# Changing a minibinder against a DUF302 domain-containing protein

The target was a DUF302 domain-containing protein.

Target sequence: MSYYFTKTIEANFEDAIEKVTQALKSEGFGVLTEIDVKETLKKKLDVDFKKYKILGACNPPYAYKALQAEDKIGTMLPCNVIVIEQEENKIEVAAVDPVASMQAIKNESLSPIAGEIQAKLRKVIDSL

Starting binder sequence: GSMTLEEALEEFSDRMDELADEALEFGEEQGNEELGAQLVASVVIVEAQVRQWYINFGDDDDADLLEANAEIARESLDDMKASLQ

In silico complex, binder last:
């Protein structure tokens, strides 16, 4: 079982980020954070790494419902979407599969929430 | 000026607290307390992610990146508010 949905698109890195951000917005997700892994690794370890960004995406009603249903779920939020330049103009976008990532959580109230977010994130990735 | 990582993280959290206050105010303006709570939850969750990253990997040179993340959160909140009106 994979823990993510993925698609590789032909685009430059910045255009891919904009495209996935718009796709996320269309499914009710806001991208509230961007973390630049390449820049961080260069700065801290002086290593060259491929372009890699982590986008912290939240769908507010579902994030709130999840916290109400399982107050320790904050250890597994937000839903991360990553953007990776695998080759020049070959950008892989991957989103977490919350059904897979939350399998360890024994809380039946989460199952419908995770399933709905799963469907939305799959649709985001499929639409790229 | 020169800002330590600790000072930059505190400024980031102050900016995120302002966004949370704006989210609550928006919920009140819409007559929808649950909407305010939903938006606050989103802000708090991503604040924690950013703080954890920079606590683990940041240094005194990261004030501009923390400010950039506060601006991303502000833009996203504004977009969410527009789409929910």

All structures and binding outcomes described here were predicted by computation, not measured.

## Round 1: E34→Y and D62→R

Binder E34, in helix 2, became tyrosine, and binder D62, in a loop, became arginine. The starting design could not be placed reliably on the target, so none of its residues had known contacts. After these changes, the binder was predicted to hold the target more loosely than the running best, at this point the starting design. Its placement remained uncertain, leaving the loss unexplained, and both changes were dropped.

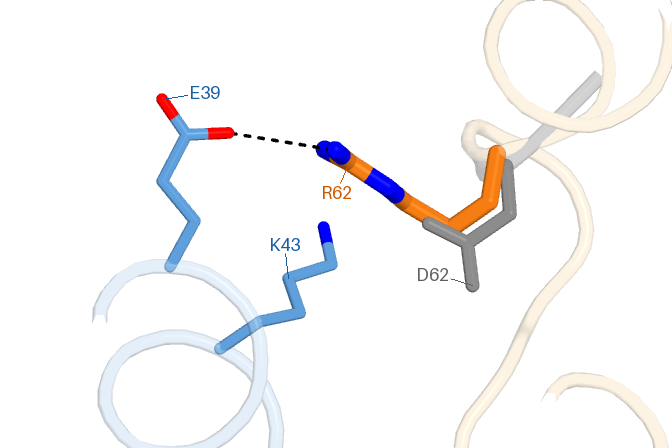
Binder D62→R with target E39 and K43; in the close-ups, the old side chain is gray, the new one orange and target residues blue. Only one of the repeated predictions is pictured each time, with dashes for its possible hydrogen bonds; some don't hold up in repeat predictions, and the text doesn't count them.

## Round 2: A37→E

Binder A37, in helix 2, became the longer, negatively charged glutamate. The mutant was expected to bind about as avidly as the running best. The new E37 lay against target Y64 and formed a hydrogen bond with it. A plausible contact does not guarantee a net gain, and the change was not kept.

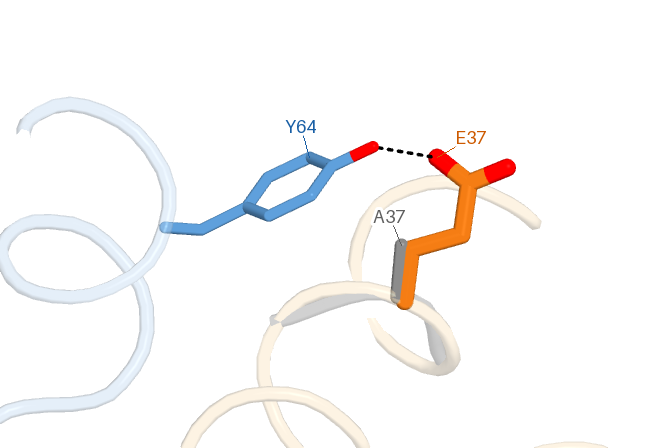
Binder A37→E with target Y64.

## Round 3: A37→T

The same binder alanine became threonine, which is small and polar. With A37→T, the modelled binder appeared to bind about as tightly as the running best. It had no dependable position on the target, and alanine stayed.

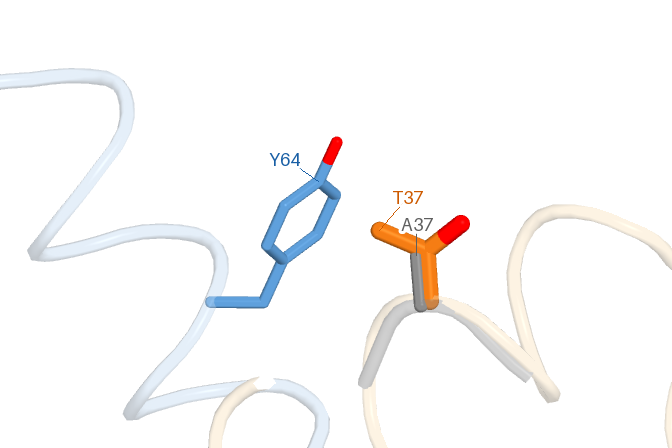
Binder A37→T with target Y64.

## Round 4: I45→V

Binder I45, in helix 2, was shortened by one carbon to valine. After this change, the binder was predicted to hold on about as tightly as the running best. The complex was still too uncertain to interpret, and isoleucine was retained.

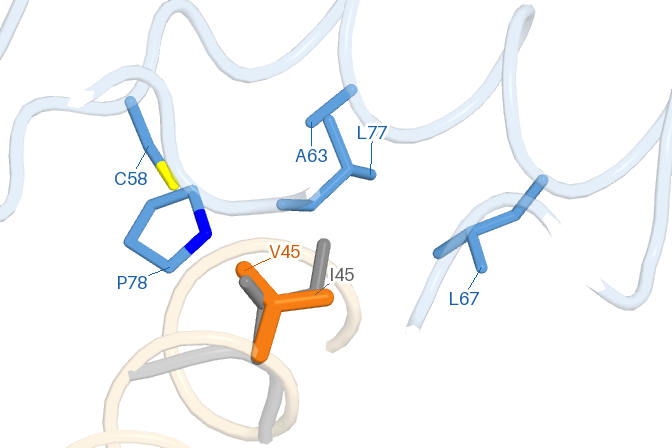
Binder I45→V with target C58, A63, L67, L77 and P78.

## Round 5: S42→T and F57→A

In binder helix 2, S42 gained a methyl group as threonine, and F57 lost its ring as alanine. The double mutant was expected to bind much as the running best did. No reliable contacts emerged to suggest whether the changes were each neutral or cancelled out. Neither was kept.

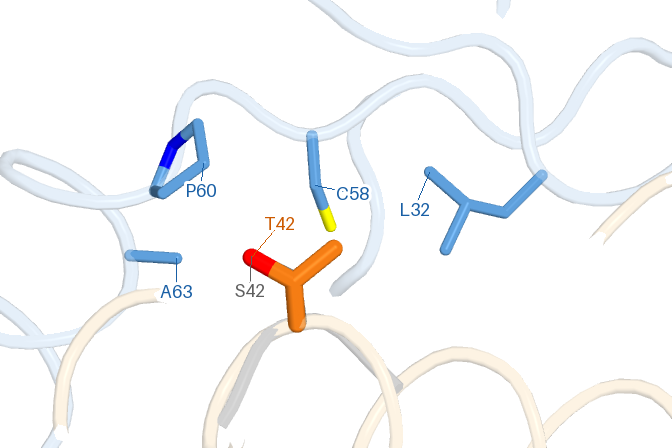
Binder S42→T with target L32, C58, P60 and A63.

## Round 6: A37→I and S76→I

Hydrophobic isoleucine replaced both binder A37 in helix 2 and binder S76 in helix 3. With this pair, the modelled binder appeared to bind less tightly than the running best. Its position was again unresolved, so the loss could not be traced to either site. The starting design remained the running best.

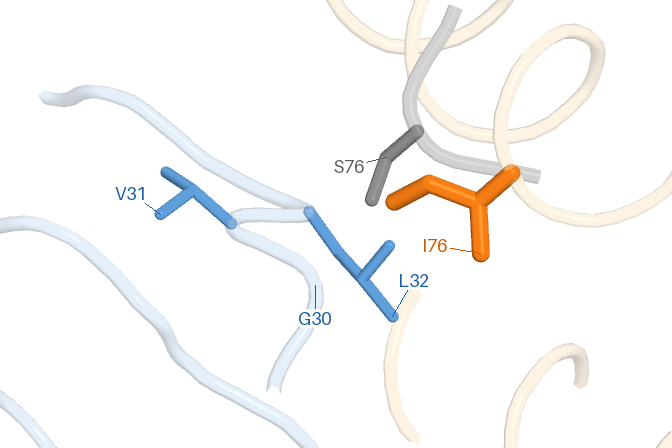
Binder S76→I with target G30, V31 and L32.

## Round 7: I45→Y

Binder I45 became tyrosine, a large aromatic residue with a polar tip. After I45→Y, the predicted hold on the target was looser than that of the running best. Since the smaller valine had been tolerated, bulk or polarity may have been the problem, though there were no trustworthy contacts to confirm this. The change was dropped.

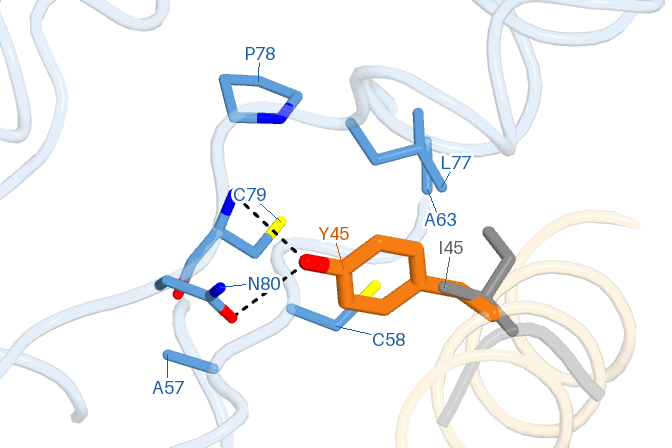
Binder I45→Y with target residues including C58, A63, L77, P78 and N80.

## Round 8: V46→A

Binder V46, in the middle of helix 2 and with no known partners, was trimmed to alanine. The mutant was expected to bind more avidly than the running best. The binder now took a defined position, with A46 resting against target L32. The branched valine may have held the helix away from a surface that alanine let it approach. This design became the running best.

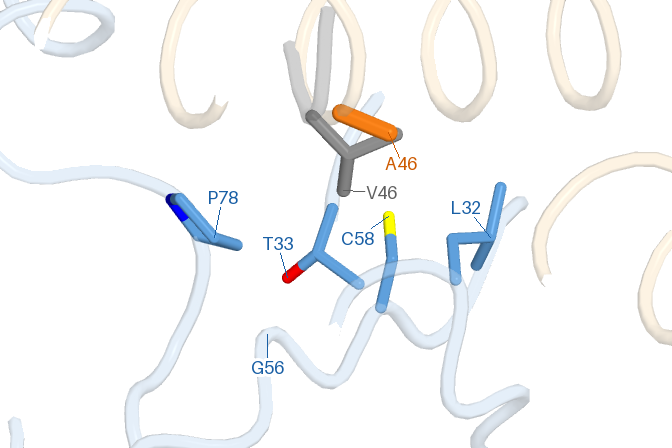
Binder V46→A with target L32, T33, G56, C58 and P78.

## Round 9: F57→N

Binder F57, which touched target T40 from the end of helix 2, became asparagine. With F57→N, the modelled binder appeared to bind more tightly than the running best. N57 still touched target T40, so no new contact explained the gain. A small amide may suit this polar, lysine-rich target helix better than a hydrophobic ring does. The change was carried forward.

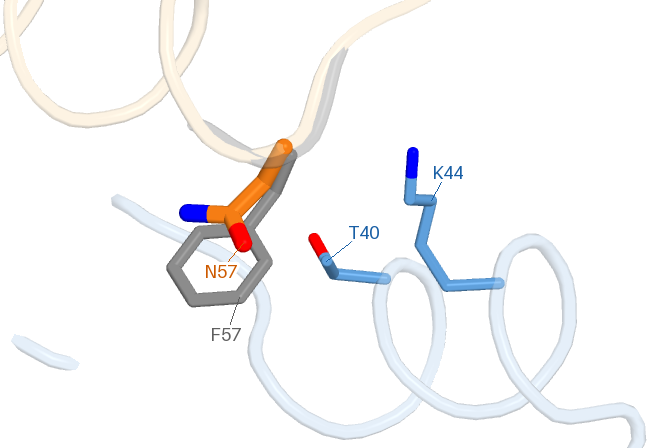
Binder F57→N with target T40 and K44.

## Round 10: A37→E and L65→R

Binder A37, which lay against target Y64, became glutamate. Binder L65, in helix 3 and without a consistent partner on the target, became arginine. After both changes, the binder was predicted to hold on more tightly than the running best.

E37 kept the contact with target Y64 and added a hydrogen bond to it. R65 formed a salt bridge with target E39, although it also came near the like charge of target K43. Elsewhere, binder D79 met target K25. The new polar pairings probably helped, but the credit could not be divided: A37→E had been tried alone only in the starting design. Both changes were kept.

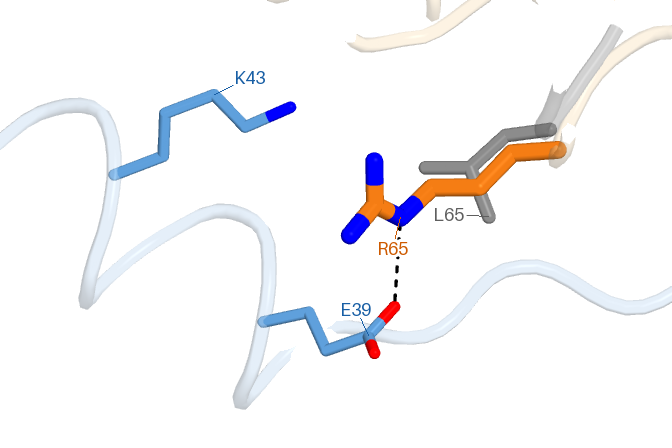
Binder L65→R with target E39 and K43.

## Round 11: A73→P and M80→F

In binder helix 3, A73, which only grazed target L32, became proline, and M80, which rested on target P60, became phenylalanine. The mutant was expected to bind far less avidly than the running best.

P73 sat against target L32, but F80 made no lasting contact with the target. Binder S76 lost its contact with target L32, while binder I72 picked up target V31 and T33. Proline lacks the backbone NH needed for helical hydrogen bonding and may have distorted the helix. The rigid phenyl ring may also have fitted poorly where flexible methionine had lain. Both changes were discarded.

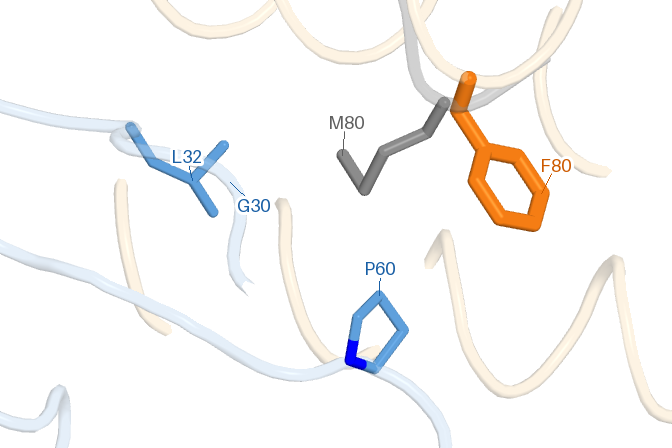
Binder M80→F with target G30, L32 and P60.

## Round 12: Q38→K

Binder Q38, in helix 2, lay across target P60, P61 and Y64 and was changed to lysine. With Q38→K, the modelled binder appeared to bind much less tightly than the running best. K38 touched the same residues, so the contacts alone did not explain the drop. One possibility is that a positive charge was partly shielded from water against these rings, with no acidic partner to compensate. Glutamine stayed.

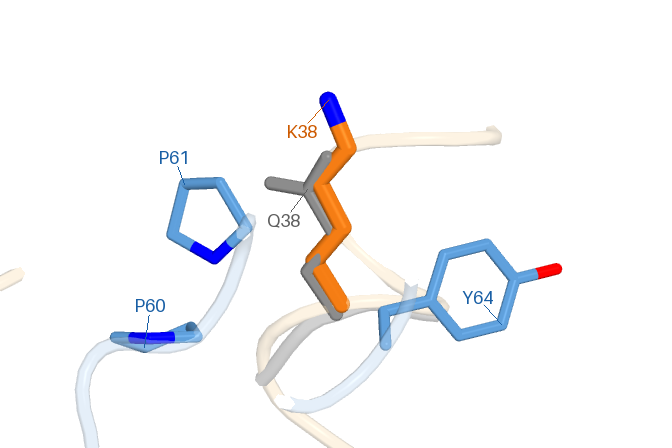
Binder Q38→K with target P60, P61 and Y64.

## Round 13: I45→L and I55→E

Binder I45, nestled against target L67, L77 and P78, became leucine. Binder I55, also in helix 2 but not regularly touching the target, became glutamate. After these changes, the predicted hold was tighter than that of the running best.

L45 touched target L67 and L77 but no longer P78, and E55 did not engage the target. Leucine branches farther from the backbone and favors helices more than isoleucine does, so it may have fitted this hydrophobic patch more comfortably. Glutamate may have suited a position outside the interface. Neither change was tested alone, and both were carried forward.

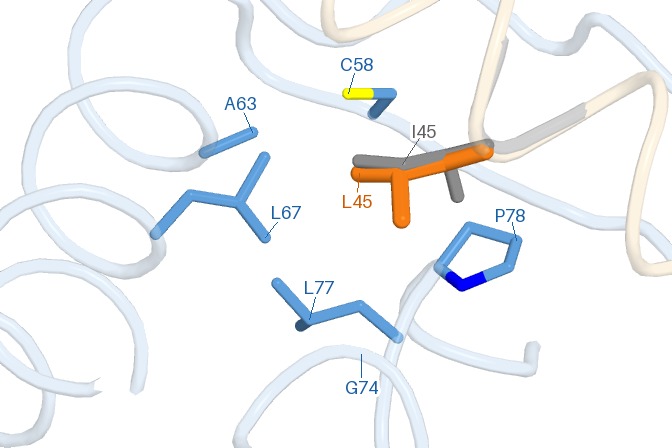
Binder I45→L with target C58, A63, L67, G74, L77 and P78.

## Round 14: V50→Y

Binder V50, in helix 2 and in contact with target T33, became tyrosine. The mutant was expected to bind far less avidly than the running best.

Y50 touched target T33 and I35 and hydrogen-bonded to the backbone of target L32 and E34. Binder Q49, N57 and M80 also gained contacts. However, binder W53 lost its contact with target V37 and its hydrogen bond to target T40, and binder N57 came away from T40 too. The larger ring apparently made its own contacts at the expense of more valuable ones farther along the helix. Valine was retained.

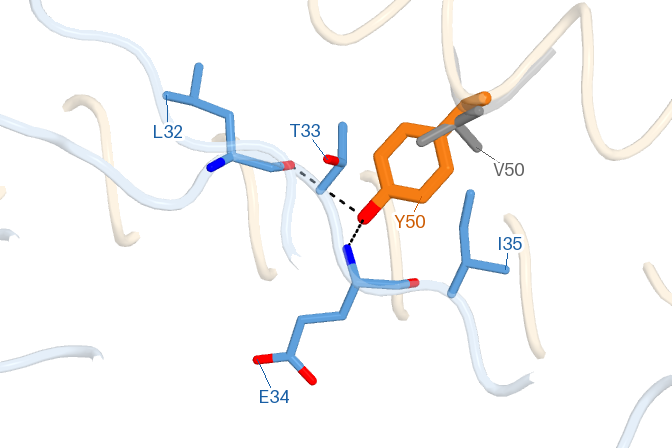
Binder V50→Y with target L32, T33, E34 and I35.

## Round 15: Q38→R

Binder Q38, still against target P60, P61 and Y64, became arginine. With Q38→R, the modelled binder appeared to bind much less tightly than the running best. R38 kept the same neighbors, and binder M80 gained a contact with target G30. Lysine and arginine had now fared alike, strengthening the inference that this patch disfavors a long, positively charged side chain. The change was dropped.

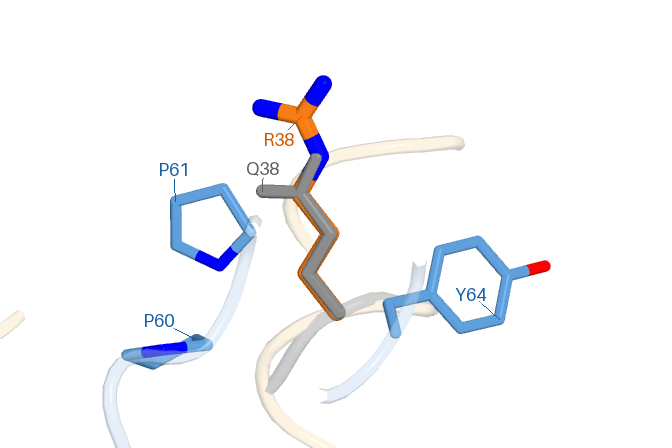
Binder Q38→R with target P60, P61 and Y64.

## Round 16: F12→Y and K81→M

Binder F12 in helix 1 became tyrosine, and binder K81 in helix 3 became methionine. Neither old residue had a persistent contact with the target. After the pair of changes, the binder was predicted to hold on more tightly than the running best.

The new residues also stayed out of the interface, though binder N57 gained a contact with target K44. The effect was presumably indirect, perhaps through how the binder's helices settled together, and could not be assigned to either change. Both were kept.

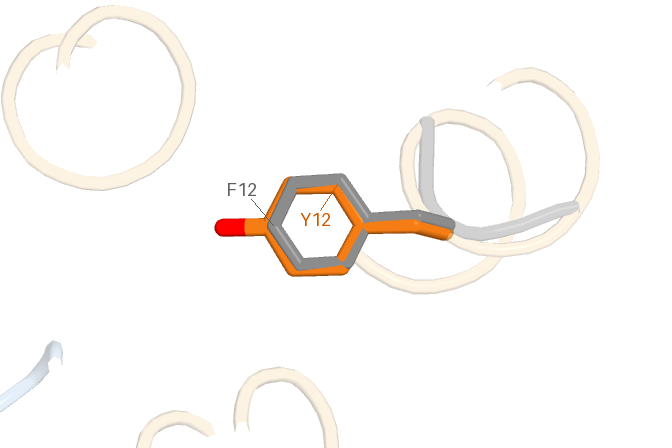
Binder F12→Y, with no target residue near enough to be drawn.

## Round 17: A46→M and E55→A

Binder A46, which touched target L32, became methionine, and binder E55, outside the interface, became alanine. The mutant was expected to bind far less avidly than the running best.

M46 reached target L32, T33, G56, A57, C58 and P78, while A55 found no steady partner. Binder L45 lost its contact with target C58, and binder N57 lost target K44. Given the earlier gain from V46→A, methionine probably overfilled a tight space, although a cost from E55→A could not be excluded. Neither change was kept.

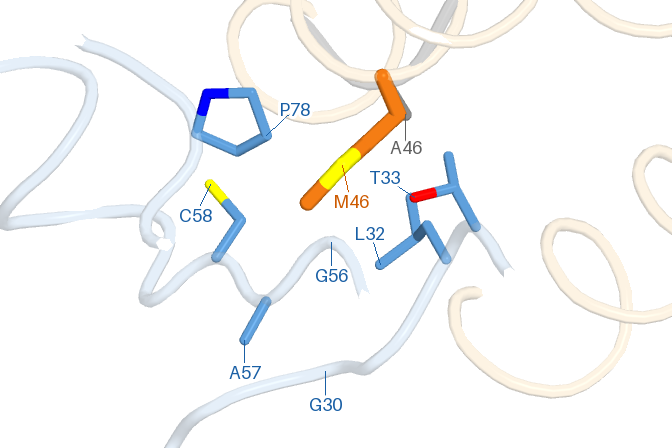
Binder A46→M with target G30, L32, T33, G56, A57, C58 and P78.

## The resulting design

The overall best design came from round 16 and carried F12→Y, A37→E, I45→L, V46→A, I55→E, F57→N, L65→R and K81→M. It was predicted to bind far better than the starting design, with a confidently modelled interface.

Final binder sequence: GSMTLEEALEEYSDRMDELADEALEFGEEQGNEELGEQLVASVVLAEAQVRQWYENNGDDDDADRLEANAEIARESLDDMMASLQ

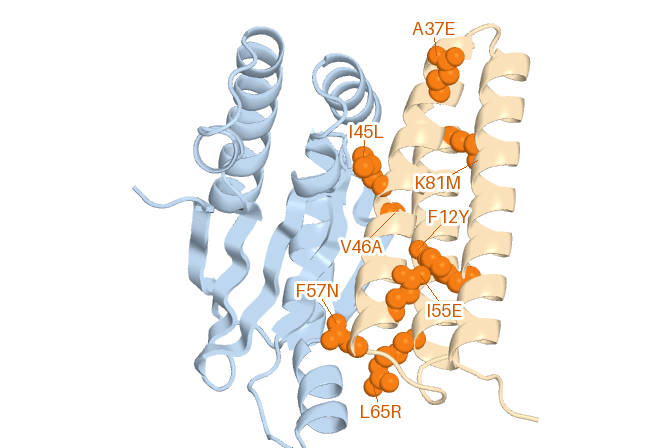
The whole final complex, with the target pale blue, the binder pale orange and side chains that differ from the start as orange spheres.

## What this target wants from a binder

The predictions favored an interface built on binder helix 2, with modest nonpolar side chains at its center: A46 against target L32, L45 against target C58, L67 and L77, and V50 against target T33. Beside them, binder Q49 hydrogen-bonded to target T33 and N80, while the large ring of binder W53 covered target I35 and V37 and hydrogen-bonded to target T40. Toward the ends of the helix, polar residues were favored: binder E37 bonding to target Y64, neutral Q38 over target P60, P61 and Y64, and N57 against target T40 and K44.

The following loop and helix 3 supplied complementary charges. Binder D59 and D62 paired with target K43, binder R65 with target E39, and binder D79 with target K25. Binder N69 and S76 hydrogen-bonded to the target backbone at E34 and V31 respectively, while binder I72 and M80 added nonpolar contact. Many of these positions were never varied alone, so their roles rest on the modelled structure.

The predictions argued against positive charge at binder position 38 and against bulky replacements at 45, 50 and probably 46. They also disfavored proline at 73 combined with phenylalanine at 80. Above all, they favored side chains that let the whole helix sit against the target over larger ones that gained local contacts while their neighbors lost theirs.